Design review of a minibinder for a Hydrogenophilales DUF4258 domain-containing protein

Target sequence: MIGRDMAKSSKKQIEQQIRERALNTANILLTDHARKRMRERRITLAVVYDVLRKGILVREPEPGLRHEALECRMERYVEGRDIAVVVAFEMDTTGLPVITVMDI

Starting binder, 94 residues: NEEDEEEKEEKEYFLSSLISLKGFIEELKKEDDVDDDDKEFLEKLEREIDYLYESVESSPHFDDKAWDELDKIEVKLIKFMFRLYKKELEEEEQ

Computed backbone of the complex, before any changes:
Amino acid sequence: MIGRDMAKSSKKQIEQQIRERALNTANILLTDHARKRMRERRITLAVVYDVLRKGILVREPEPGLRHEALECRMERYVEGRDIAVVVAFEMDTTGLPVITVMDI
Amino acid sequence: NEEDEEEKEEKEYFLSSLISLKGFIEELKKEDDVDDDDKEFLEKLEREIDYLYESVESSPHFDDKAWDELDKIEVKLIKFMFRLYKKELEEEEQ
Repeated sequence: MIGRDMAKSSKKQIEQQIRERALNTANILLTDHARKRMRERRITLAVVYDVLRKGILVREPEPGLRHEALECRMERYVEGRDIAVVVAFEMDTTGLPVITVMDI
Repeated sequence: NEEDEEEKEEKEYFLSSLISLKGFIEELKKEDDVDDDDKEFLEKLEREIDYLYESVESSPHFDDKAWDELDKIEVKLIKFMFRLYKKELEEEEQ
């Protein structure tokens, strides 16, 4: 009961925090893996930006490889494409490492 | 032919990536945490981007080595962003 209700409430809170953090461009931390995926999918930084600032969490956040972080998939229809950007979200930090990007 | 089409598409994506990166740097320059020395550093990166853009745009063929040059610029930016992030954390702890 606690896990499910907290996850639902946390999802909306996490979504809002991702959007708020992404307004500060210095928080958007591009990884080498994310850069590689952006090239493979032909997704620009401007699109990544737009997805993080204006997108939604459709899926429940999932535990990442590190227990401290949640993998959060922000989704938005941009320039004729359904785009997802996955970030590592931690409550106690301000950064948003971009893990990967994809067409959905 | 299809090979020319693919090269043209990659060149266009590469140039769009440069435009996008420059926009990202312009946004960084507006942040309160970015002082005048940081702005000067970022403006140097913008000049490197502009040079790379003109070099690639004016060439009749797209050379994959352009990606190596973009990688060098991006590595400098990534290191700057980590430095900025560490600086921000130190100020909060005081």

The site combined an arginine-rich stretch of the target (R35, R39, R42), a largely nonpolar patch (L45, A46, Y49), the segment from N24 to L30, and nearby loops. The binder met it mainly with helices 1 and 3. All structures and binding outcomes were computed predictions, never measurements. Each design was compared with the baseline, the best design up to then. Residues below are the binder's unless assigned to the target.

With Y13F, F82W and L89Q, binding was likely to be better. In helix 1, F13 gave up tyrosine's hydrogen bonds to the target backbone but added packing against target I43 and T44. In helix 3, two previously idle positions engaged: W82 lay against target L29 and P97 and hydrogen-bonded to the L30 backbone, as an indole can and a phenyl ring cannot, while Q89 reached target T93. All three were carried forward, their individual shares unknown.

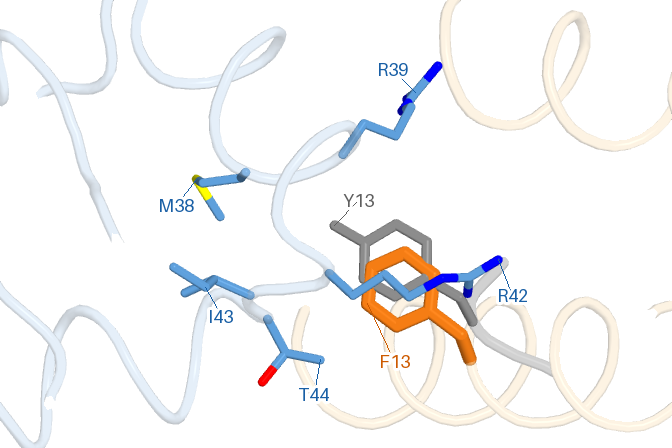
Y13F beside target M38, R39, R42, I43 and T44, with the old side chain gray, the new one orange and the target's residues blue. Each close-up shows one of several predicted models, with close polar atoms joined by dashes; the discussion ignores those that don't recur across predictions.

In the presence of F13W, L21I and E88V, predicted binding appeared diminished. The larger W13 no longer touched target R39, and Q89 lost target T93. I21 sat more firmly against target L45, while position 88 stayed unengaged. Tryptophan may have fitted less well, though it was not tested alone.

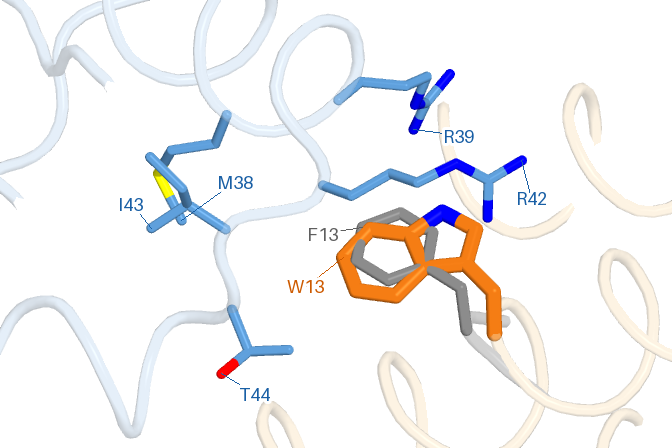
F13W with target M38, R39, R42, I43 and T44.

E9Q, L28S and E74R were a large predicted loss for binding, and no reliable pose emerged. L28 had rested on target T25 and A26, and E74, in helix 3, had formed salt bridges with target R35 and R39. Charge repulsion there and a smaller nonpolar surface at 28 were plausible causes.

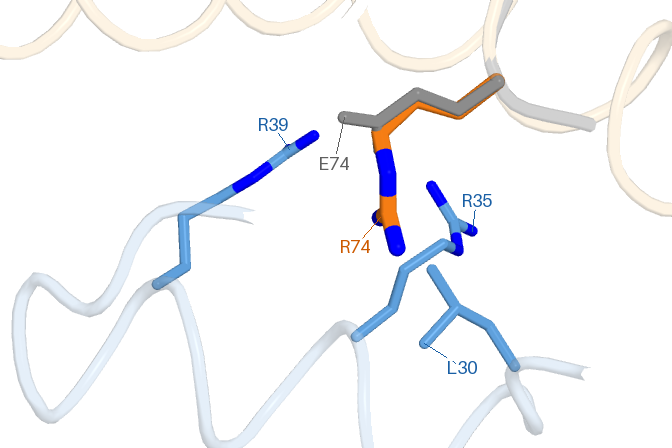
E74R, laid onto the earlier pose, with target L30, R35 and R39.

The variant with E31Q, I78R, L84I and Q89V was expected to lose much of its affinity. I78 had packed against target L30 and R35; arginine only grazed L30 and D32, bringing positive charge to an already basic region. W82 lost its backbone hydrogen bond, the loop residue Q31 only brushed target N24 and T25, and neither I84 nor V89 held a contact.

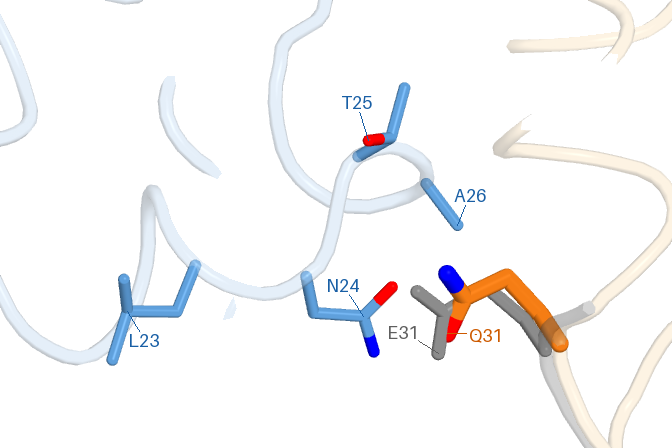
E31Q with target L23, N24, T25 and A26.

For E9Q, S20D, E31G and I78L, the computed verdict was a severely impaired binder. D20 traded serine's hydrogen bond to the target L45 backbone for one to target T44, placing a charge beside nonpolar surface. G31 abandoned target N24, Q9 hardly reached target R42, and L78 kept isoleucine's partners. These modest changes did not clearly explain so large a drop.

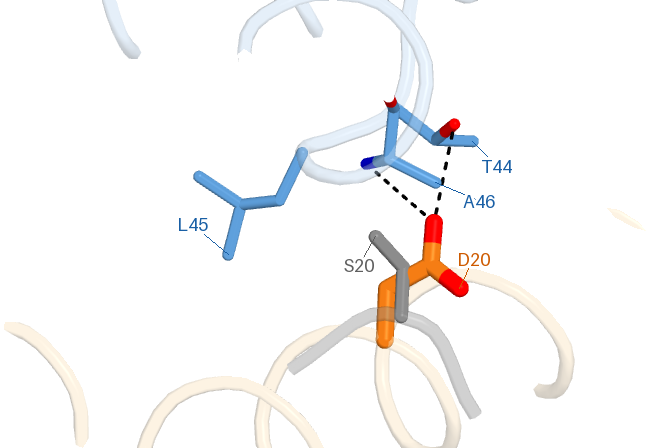
S20D with target T44, L45 and A46.

With E10D, F24V and V75E, binding was likely to be comparable, so the baseline stood. In helix 1, V24 kept target T25 and Y49 but released I28 and L45, suggesting that the ring was dispensable. D10 preserved a salt bridge to target R42, and position 75 remained peripheral.

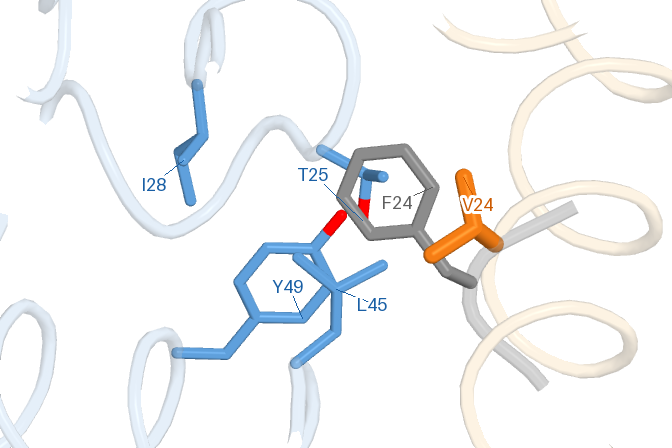
F24V with target T25, I28, L45 and Y49.

Given F24Y, E31Y, W67Y and E92H, predicted binding appeared sharply diminished. Y24 and Y31 added hydrogen bonds, to the target I28 backbone and to target N24 and T25 respectively. Y67 still lay against target R39, and H92 made no lasting contact. E27, however, lost its hydrogen bond to target T25 and its salt bridge to target R53, perhaps crowded by the tyrosines flanking it.

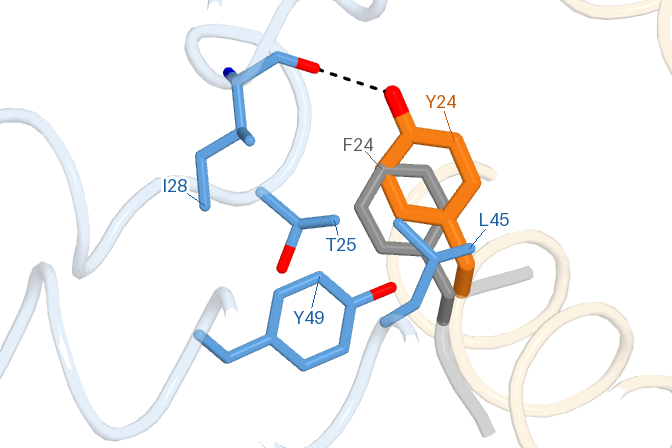
F24Y with target T25, I28, L45 and Y49.

S16R, S20A and F24A, all in helix 1, were a predicted gain for binding. Where serine had scarcely reached target T44, the long R16 formed a salt bridge with target E79. A20 replaced backbone hydrogen bonds with packing against target L45 and A46, and A24 touched only target Y49. Small, helix-favoring side chains may have let the helix settle against this patch. The three entered the baseline together.

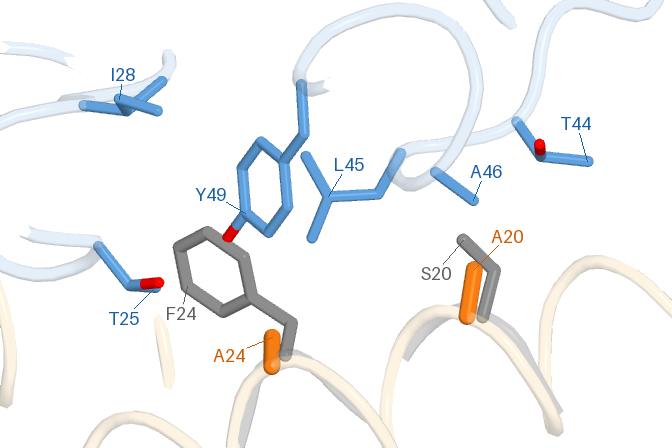
F24A and S20A with target T25, I28, T44, L45, A46 and Y49.

The E10D, E31L and D71N variant was expected to keep the baseline's affinity and was not adopted. In helix 3, neutral N71 exchanged salt bridges with target R35 and R39 for a hydrogen bond to R35. D10 gained a salt bridge to target R42, possibly compensating, while L31 remained marginal.

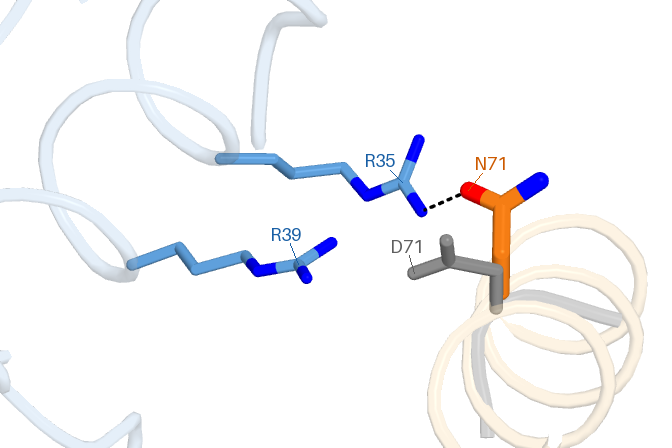
D71N with target R35 and R39.

F13L, A24H and D71N gave a much poorer binder in the prediction. The pose shifted: L13 left the surface around target R39 to T44 for target E79, N71 barely met the arginines, and A20 and W67 lost their packing. H24 still touched target Y49, but its bulk may have displaced the helix. D71N had just been tolerated in other company, so it was unlikely to be the sole cause.

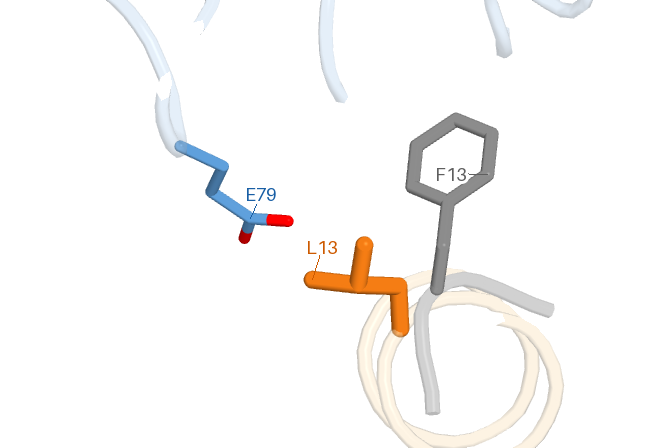
F13L near target E79, with the old binder laid onto the new pose.

With E10M, R16I and D71S, binding was likely to be far poorer. I16 could not pair with target E79, S71 retained only a faint contact with target R35, and M10 lost touch with target R42. Removing salt bridges from both helices at once probably accounted for the loss.

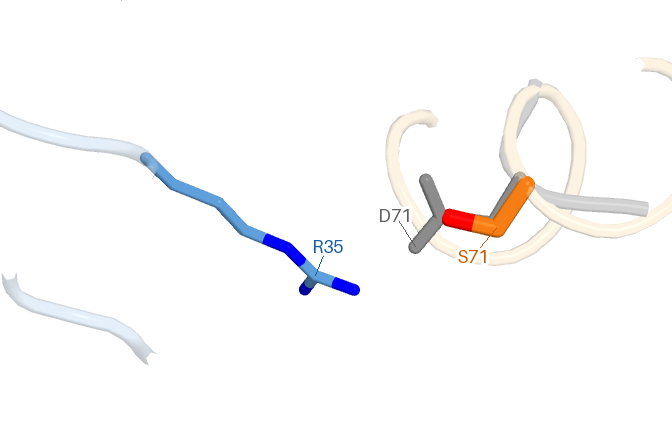
D71S near target R35, with the old binder laid onto the new pose.

In the presence of I73V, V75E and Y85H, predicted binding appeared essentially unaffected, and the baseline stayed. In helix 3, H85 kept target L29 but lost tyrosine's packing and hydrogen bond at target G95, which therefore seemed expendable. Positions 73 and 75 had little or no contact either way.

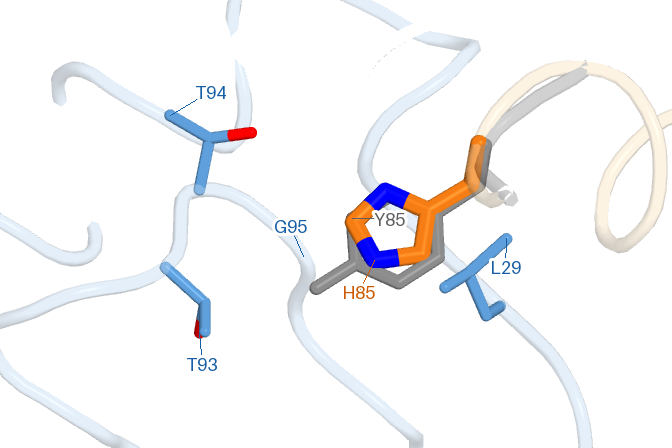
Y85H with target L29, T93, T94 and G95.

E9P, E10F and L84A were a predicted loss for binding. Both glutamates had lightly touched target R42, and L84 had grazed target A26; none of the replacements held a contact. F13 moved from target R39, R42 and I43 toward V47 and E79. Proline may have disturbed helix 1, and the lost negative charge may also have mattered.

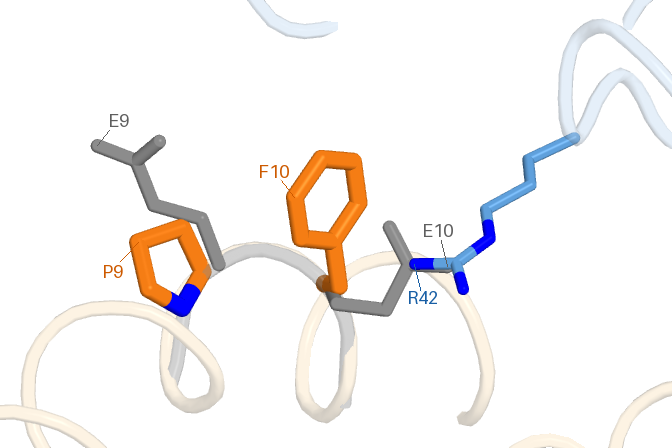
E10F and E9P near target R42, with the old binder laid onto the new pose.

The D37E, D64P and Y85F variant was expected to match the baseline's affinity and was set aside. Without the hydroxyl, F85 lost the hydrogen bond to the target G95 backbone but packed against target L29, T93 and G95. Positions 37 and 64 made no lasting target contact before or after.

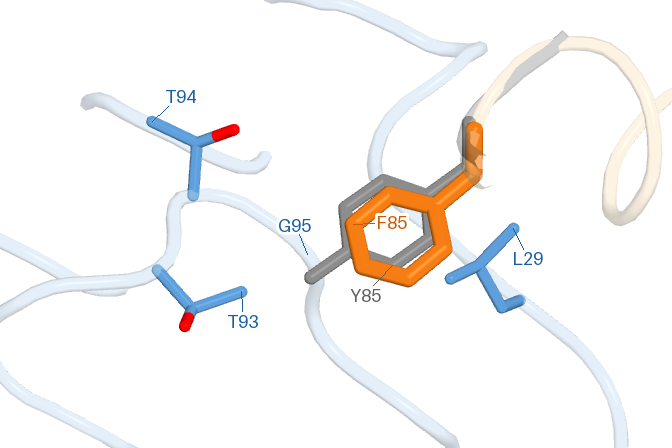
Y85F with target L29, T93, T94 and G95.

For E31N, M81T, R83A and Y85F, the computed verdict was an improved binder. N31 turned a glancing contact into a hydrogen bond with target N24, which E88 also engaged. The shorter T81 rested on target A26 instead of T25, and L84 joined it. A83 had no target partner, and F85 kept target L29 and G95. Since Y85F had appeared in a neutral design, the closer fit around target N24 and A26 was the likelier explanation. All four were carried forward.

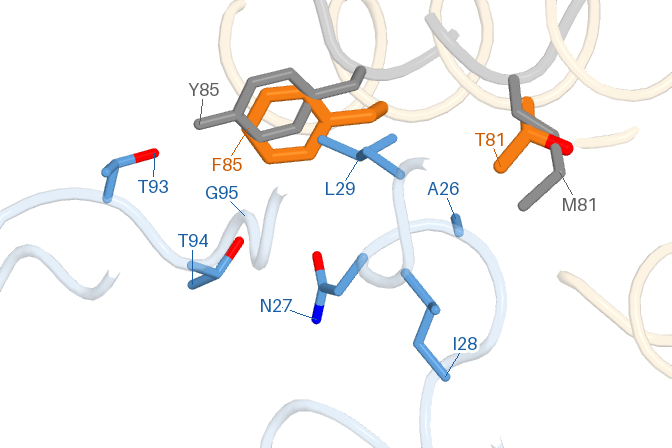
Y85F and M81T with target A26, N27, I28, L29, T93, T94 and G95.

With F13N, A20K and E74D, binding was likely to be comparable, leaving the baseline in place. N13 left phenylalanine's partners for target E79, K20 kept only target A46, and D74 traded its salt bridge with target R35 for contact with L45. New contacts from S17 to target T44 and L21 to target L45 may have compensated, although the contacts did not fully explain this tolerance.

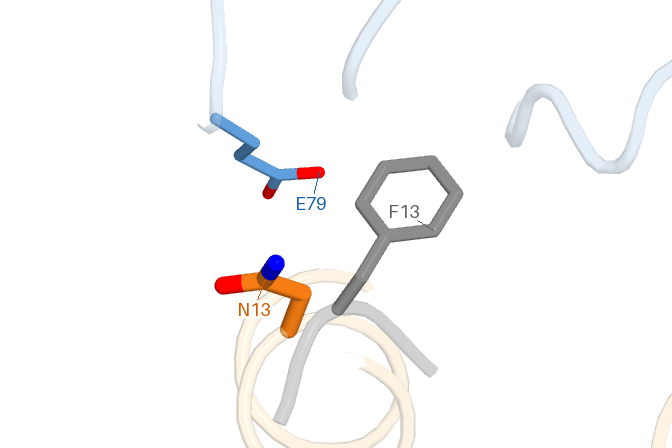
F13N near target E79, with the old binder laid onto the new pose.

The best design carried Y13F, S16R, S20A, F24A, E31N, M81T, F82W, R83A, Y85F and L89Q. It had a confidently modelled interface and was predicted to bind far better than the starting binder.

Final sequence: NEEDEEEKEEKEFFLRSLIALKGAIEELKKNDDVDDDDKEFLEKLEREIDYLYESVESSPHFDDKAWDELDKIEVKLIKFTWALFKKEQEEEEQ

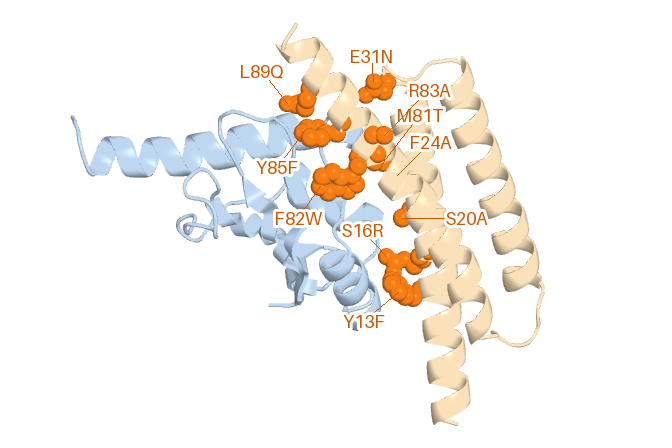
The final complex, with the target pale blue, the binder pale orange and side chains differing from the start as orange spheres.

The predictions favored complementary charges: acids at 71 and 74 facing target R35 and R39, an acid at 9 or 10 near target R42, E27 toward target R53, and arginine at 16 for target E79. They favored small side chains at 20 and 24 against target L45, A46 and Y49, and F13 against target R39, R42, I43 and T44, although one design tolerated N13 and K20. Elsewhere they favored I78 and W82 against target L29 and L30, a ring at 85, compact T81 on target A26, and N31 hydrogen-bonding to target N24.

The predictions argued against arginine at 74 or 78, polar rings at 24, aspartate at 20, proline at 9, and removing several salt bridges together. Every substitution was made alongside others, so these preferences remained inferences from combinations.